# Substitutions in a nanobody designed against an anti-sigma factor antagonist

Target, an anti-sigma factor antagonist from Bacillaceae: MIQLSYSISGEHIVIQLSGDLDIESTELIEQELIPMLEKYQSIRLDFEKVLFVDSSGIGILMFLVQTLQEQNKEITICNVTAEVMEVLKLLQIPEILGESIFA

Starting nanobody (VHH): DVQLVESGGGLVQPGGSLRLSCAASGRTISTYAMGWFRQAPGKEREFIGAINSKGNLIYYAVSEKGRFTISRDNSKNTLYLQMNSLRPEDTAVYYCAARRGGELALVKGYADYWGQGTLVTVSS

In silico complex, binder last:
């Protein structure tokens, strides 16, 4: 199960994700996180504490990122572990979302 | 009607840790966002952080990031504040608050219920 903590500085928001990114993350991301992010122009997703991602969690991540990009927001993802990054690269996620969002 | 009672305050040395509790009675807090505030002598009440009703979305004031952790246990009708690496400037009365609705309203101090506070003193 994933938990989110966040802090706000002006129009910039940092979201720290903690736990597993999977199907159980859908409600939190779609019903809580995405509506909250409408107010901010710059979003950083901190993956330091993300332990596992599966195909459902990757789909939810793609939906989140693409939704924010369609709203013309600046989004970055940081601190992805080597293990999680290998899963993302296997599925070509950085190529799909834009390699520049990964810091 | 909800009554909030903080506990766990006391005297602690710099660098120490304390865990504060906020017990709710009168009704369950499972549908309430909860938050922690503090007020040092002669200063305005300061927001620390807030947690949504499910406990999976937590907002922290930027100044308190990294040293304090907010959690809740709805089965025990209780909110927690874990404070680490305490400093003399953390000396204050700590209050919990509850609000129906979203946790961000608590940032502005819009709470339905407040506790009476617990004193934390950080001194050598």

The site comprises a target strand, I2 to I8, and a neighbouring helical surface. The nanobody pairs with the strand through backbone hydrogen bonds from CDR2 residues G55, N56 and I58 and framework residue Y60, while CDR3 approaches target Y6. Numbering is sequential along each chain and follows no antibody scheme. All structures and binding outcomes here are computed predictions, and none comes from an experiment.

## 1. E103P and Y110D

In the starting design's CDR3, E103 hydrogen-bonds to target Y6, while Y110 has no persistent contact with the target. The double mutant ranks far lower and yields no reliable model of the complex. Proline may distort the loop, or Y110 may be needed to support it, but the two effects cannot be separated.

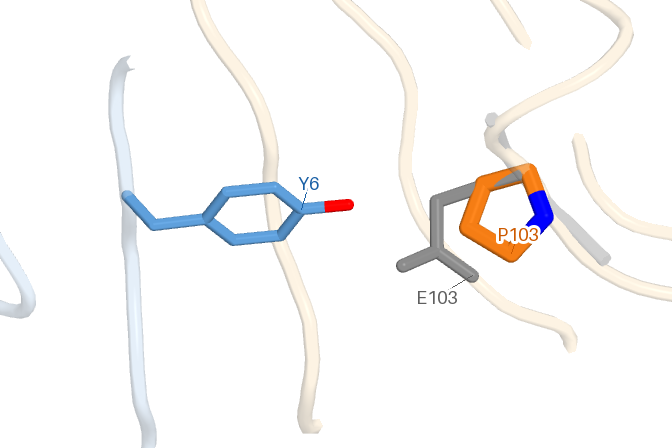
E103P overlaid on the earlier design's pose, with the old side chain in gray, the new one in orange and target Y6 in blue. These views use one predicted model apiece and draw its polar contacts as dashes; only those that persist from model to model count as bonds in the text.

## 2. K54R and E103D

Both substitutions preserve charge, replacing K54, which forms a salt bridge with target E27, and E103, the partner of target Y6. The mutant is predicted to bind far worse than the start. Its placement is uncertain, so contacts offer no explanation, although side-chain length or shape may matter at either position.

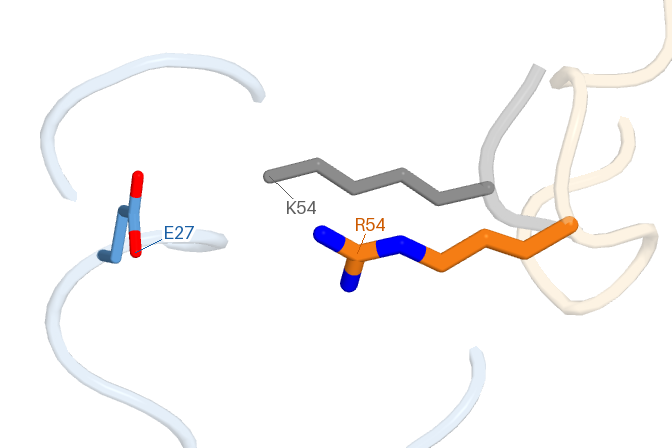
K54R beside target E27.

## 3. Y59N and L106E

Y59 in CDR2 lies against target Y6, S7 and I8, whereas L106 in CDR3 makes no lasting contact. Together the substitutions are predicted to improve binding greatly, and this mutant becomes the running best.

E106 forms a salt bridge with target K39, and the smaller N59 touches only Y6. Binder Y60 gains a backbone hydrogen bond to target S7, while E103 loses its bond to Y6. The new charge pair is a plausible source of the gain, though this mutant alone cannot assign credit.

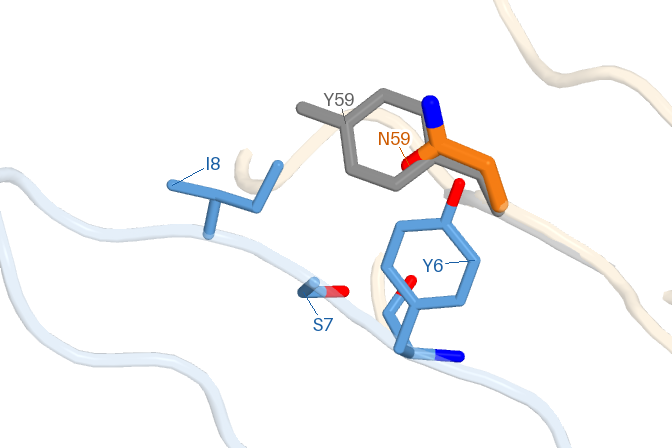
Y59N with target Y6, S7 and I8.

## 4. N56D

N56 shares a backbone hydrogen bond with target L4 and rests against L28. With aspartate here, the design underperforms the running best by a wide margin in silico. No dependable pose emerges. Since the two side chains are nearly the same size, the likely cost is a negative charge beside a leucine or the loss of the amide donor.

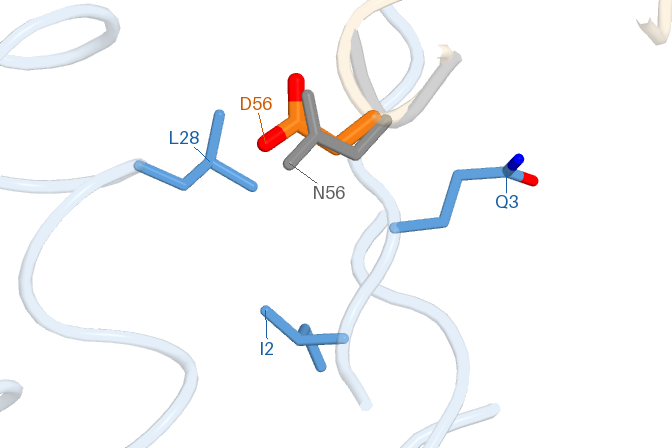
N56D overlaid on the earlier pose, near target I2, Q3 and L28.

## 5. N56W

Tryptophan replaces the same asparagine next to target L4 and L28. This mutant ranks far below the running best and cannot be placed on the target with confidence. A bulky indole may be hard to accommodate where CDR2 meets the strand.

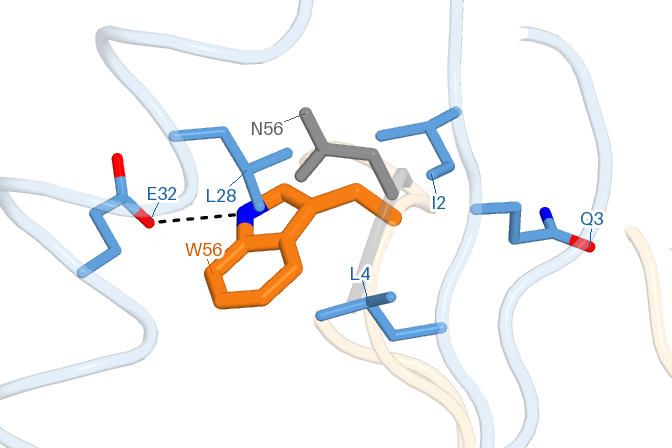
N56W among target I2, Q3, L4, L28 and E32.

## 6. G55L and N59D

G55 makes a backbone hydrogen bond to target Q3, and N59 touches target Y6. Replacing both is predicted to impair binding severely, and the bound arrangement is unresolved. Leucine could crowd a turn that relies on glycine's flexibility, or aspartate could be poorly suited to the aromatic face of Y6.

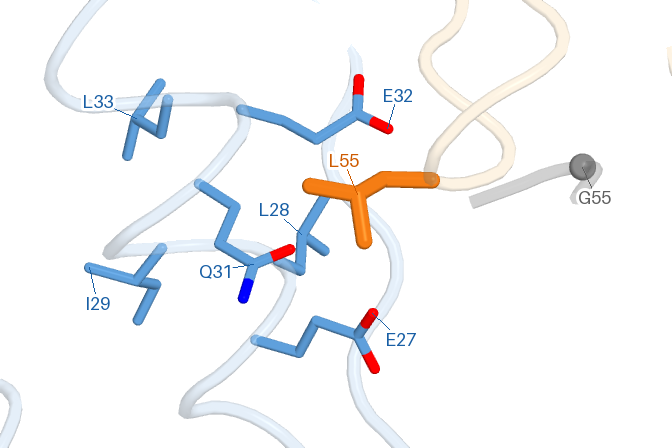
G55L overlaid on the earlier pose, with target E27, L28, I29, Q31, E32 and L33.

## 7. N56V

Valine puts a small hydrophobic side chain in place of N56, which contacts target L4 and L28. The mutant is predicted to bind far worse than the running best. V56 retains both contacts, but binder K54 loses its salt bridge with target E27. Branching at the β-carbon may disfavor the backbone conformation that asparagine allows.

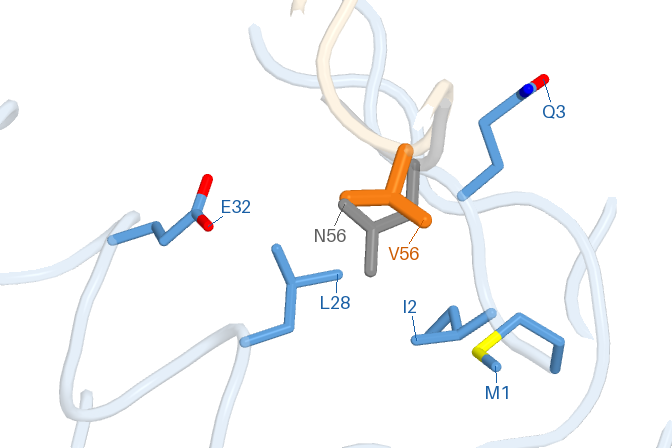
N56V with target M1, I2, Q3, L28 and E32.

## 8. N59Y

N59, which touches only target Y6, reverts to the starting tyrosine. The mutant ranks far higher and becomes the running best, with Y59 and E106 carried forward.

The ring spans target Y6 and I8, probably burying more nonpolar surface than asparagine can. Binder E103 gains a salt bridge with target K39, and Y60 gives up its backbone bond to S7. Only L106E now distinguishes this design from the start, which isolates that substitution as the source of the large predicted gain over the starting sequence.

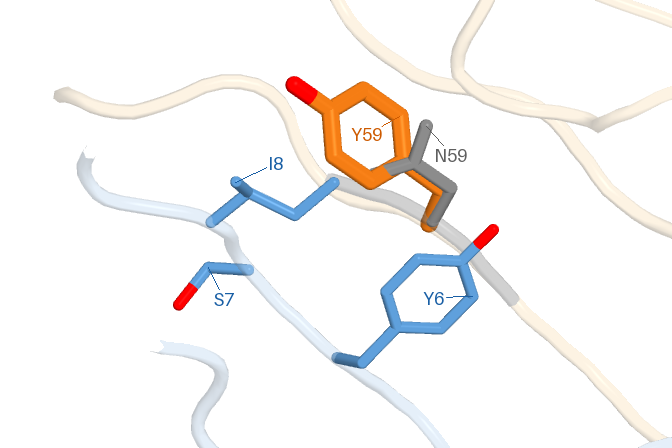
N59Y alongside target Y6, S7 and I8.

## 9. K54R and N56D

In the running best, K54 pairs with target E27, and N56 contacts L4 and L28. The double mutant underperforms in silico. R54 keeps the salt bridge and D56 keeps both of asparagine's contacts, so the contacts do not reveal which substitution is responsible.

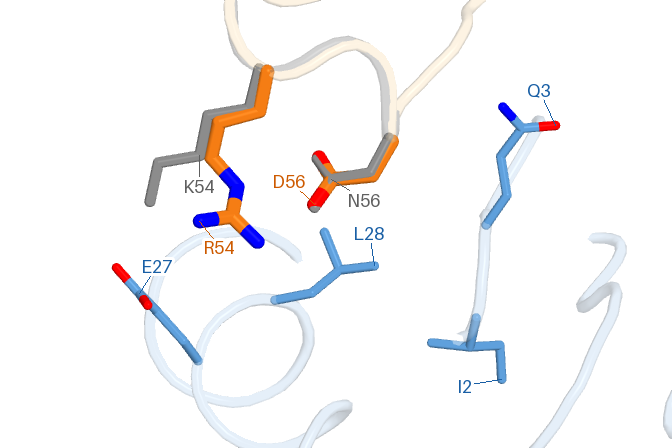
N56D and K54R with target I2, Q3, E27 and L28.

## 10. N56D

The asparagine beside target L4 and L28 again becomes aspartate, now with K54 and Y59 both in place. The mutant is predicted to bind worse. Its backbone bond and L28 contact survive, suggesting that the cost lies in placing a carboxylate in partly nonpolar surroundings. N56D is thus unfavorable by itself, and the decline in mutant 9 need not involve K54R.

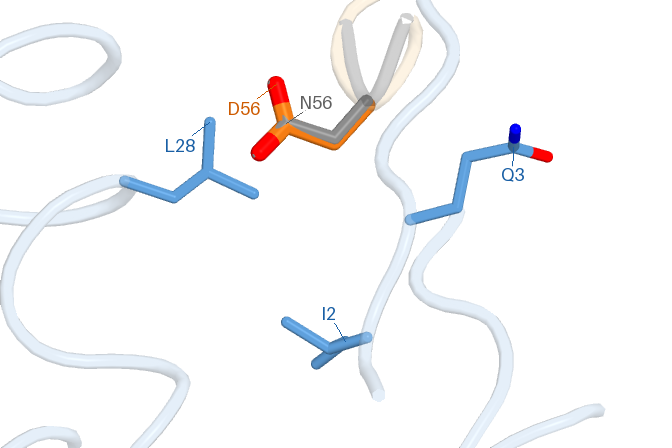
N56D near target I2, Q3 and L28.

## 11. N56W and L104V

This mutant enlarges N56, next to target L4 and L28, and shortens CDR3 residue L104, which leans on target Y6. It ranks far lower than the running best. W56 keeps the backbone bond and lies against L4, L28 and E32, and V104 still reaches Y6, but the K54 salt bridge with E27 disappears. The indole may displace the loop, consistent with mutant 5, although L104V may contribute.

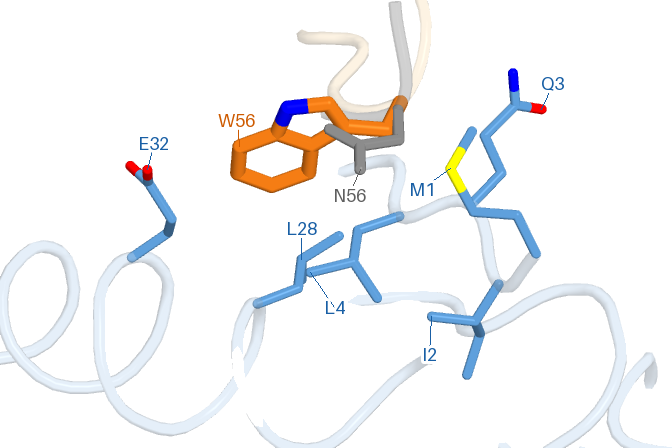
N56W with target M1, I2, Q3, L4, L28 and E32.

## 12. G55E and Y59I

G55 bonds through its backbone to target Q3, and Y59 covers target Y6 and I8. The pair of substitutions is predicted to impair binding greatly, leaving no trustworthy pose. As in mutant 6, glycine is replaced together with residue 59, so a strained turn and poorer packing at 59 both remain possible.

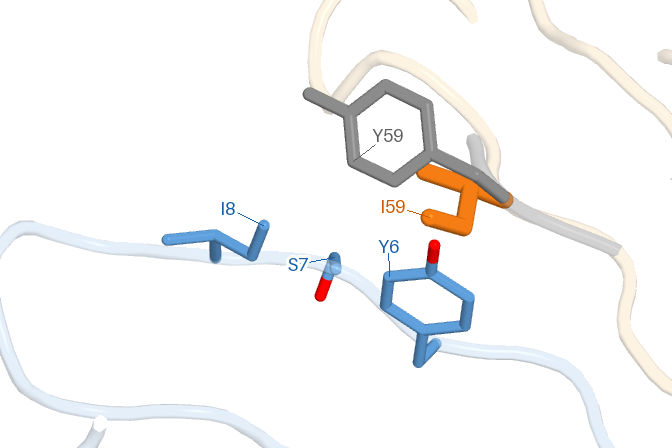
Y59I overlaid on the earlier pose, beside target Y6, S7 and I8.

## 13. L57Y

L57 in CDR2 nestles against target L4 and Y6. The tyrosine mutant heavily underperforms the running best in silico. Its position on the target is unclear, but a rigid phenol is plausibly too large for the space that leucine occupies between strand and helix.

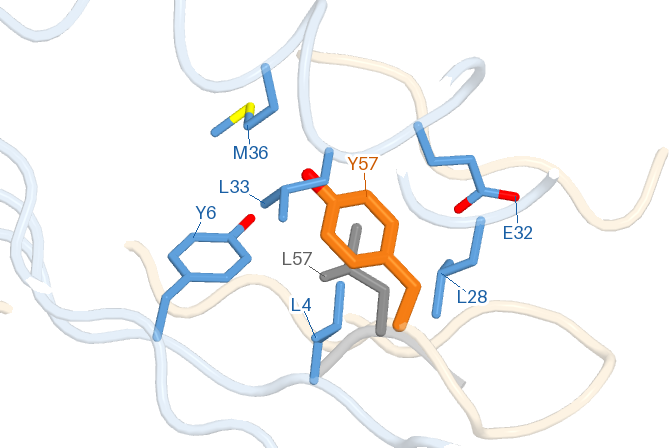
L57Y among target L4, Y6, L28, E32, L33 and M36.

## 14. N56T and L57F

Two adjacent residues change: N56, on target L4 and L28, and L57, on L4 and Y6. The result ranks far lower. T56 preserves the old contacts, while F57 keeps its own and extends to target E32, L33 and M36. Binder E103 loses its salt bridge with K39. The added contacts may reflect crowding by the ring, and threonine, β-branched like valine, may impose its own cost.

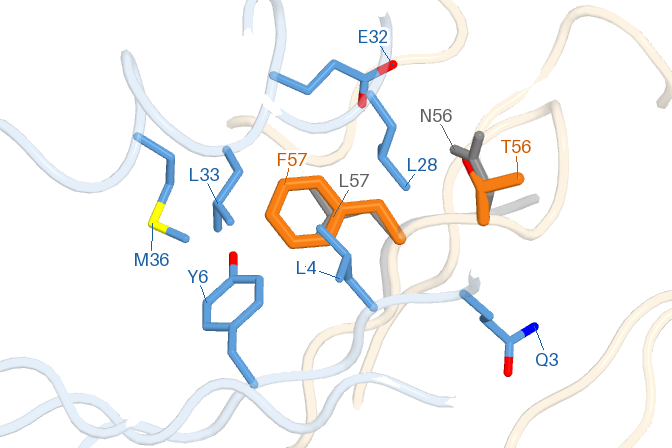
L57F and N56T with target Q3, L4, Y6, L28, E32, L33 and M36.

## 15. E103K

This substitution reverses the charge of E103, which forms a salt bridge with target K39. The mutant is predicted to bind worse than the running best. K103 instead lies against target E32, and binder N52 gains a hydrogen bond to that glutamate. These contacts apparently do not compensate for the lost pairing with K39.

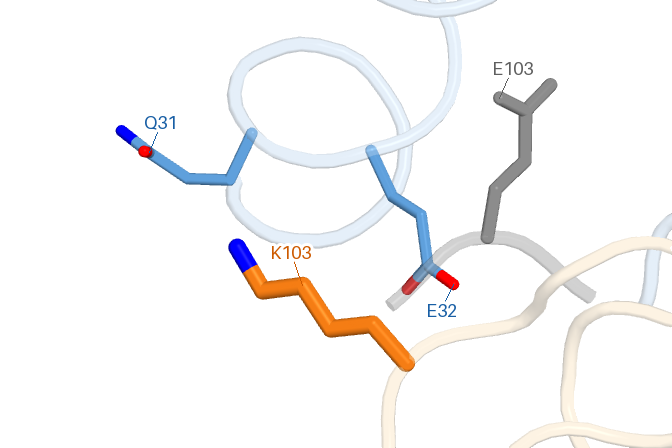
E103K near target Q31 and E32, with the old binder overlaid on the new pose.

## 16. L57R and L104E

Charged residues replace two leucines, L57 against target L4 and Y6, and L104 against Y6. In silico, the mutant underperforms by a large margin, and no convincing complex is obtained. Burying charge on this largely nonpolar patch is probably costly, though neither substitution is tested alone.

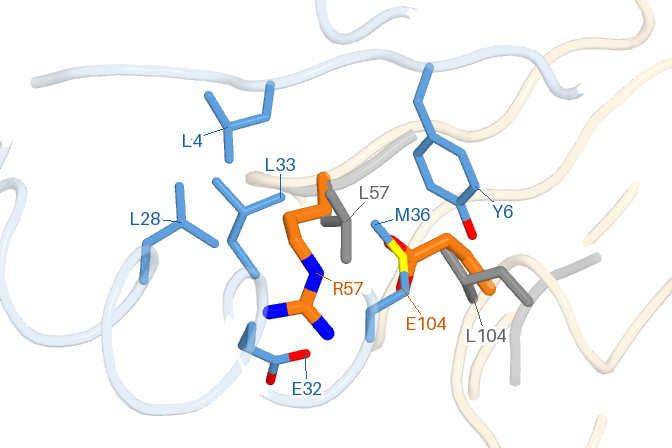
L57R and L104E overlaid on the earlier pose, with target L4, Y6, L28, E32, L33 and M36.

## 17. N56V

Valine again replaces N56 at target L4 and L28, this time with Y59 present. It is predicted to impair binding severely. Both contacts persist and, unlike in mutant 7, so does the K54 salt bridge. Lost contacts therefore do not explain the result, which may instead reflect the loop's conformational preference for asparagine.

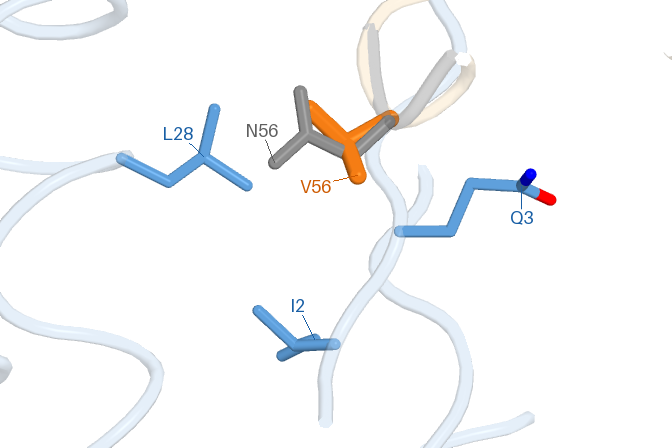
N56V beside target I2, Q3 and L28.

## 18. K108P

K108 sits in CDR3 without consistently touching the target. The proline mutant ranks far below the running best. P108 also stays off the target, but binder E103 trades its K39 salt bridge for contact with target E32, which also gains contact with L57 and a hydrogen bond from N52. Proline probably reshapes CDR3 and alters the interface indirectly.

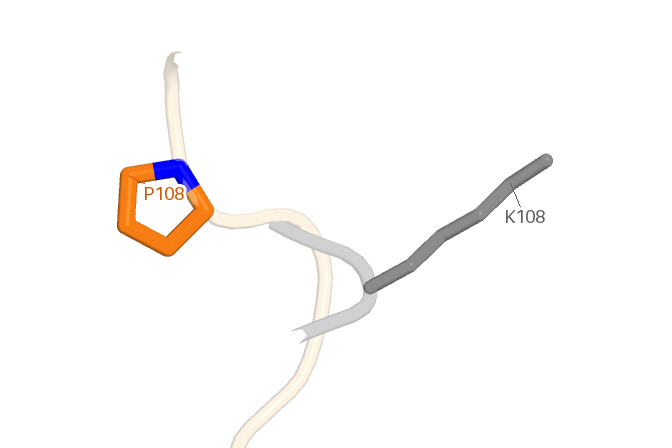
K108P with the old binder overlaid on the new pose and no target residue close enough to draw.

## The best design and what the target favors

Mutant 8 is the best design overall: DVQLVESGGGLVQPGGSLRLSCAASGRTISTYAMGWFRQAPGKEREFIGAINSKGNLIYYAVSEKGRFTISRDNSKNTLYLQMNSLRPEDTAVYYCAARRGGELAEVKGYADYWGQGTLVTVSS

It differs from the start only by L106E, is predicted to bind far better, and has a confidently modelled interface.

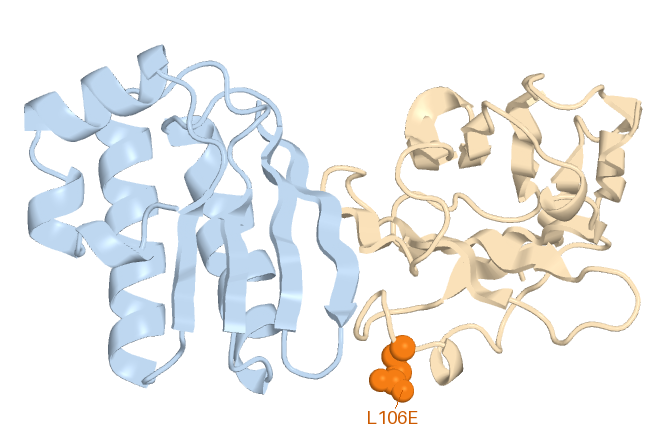
The final complex, with the target in pale blue, the binder in pale orange and the L106E side chain as orange spheres.

The predictions favor a binder that pairs its backbone with the target strand, using G55, N56, I58 and Y60 to engage target Q3, L4 and Y6. Around that pairing they favor leucine at 57 and tyrosine at 59, which together with L104 cover target L4, Y6 and I8. On the helical surface they favor complementary charges: K54 opposite target E27, and glutamates at 103 and 106 in the loop facing K39. In the best design it is E103 that bridges to K39, so E106 may act through longer-range attraction or by positioning the loop.

Asparagine is preferred at 56 over acidic, β-branched and bulky replacements. Keeping G55 and L104 is the cautious choice, although they are changed only in double mutants. The predictions disfavor tyrosine at 57, a positive charge at 103, proline at 108, and charging both leucines that flank target Y6. Larger side chains that reach more of the target bring no predicted advantage when, as with the mutants carrying W56 or F57, a salt bridge is lost alongside them.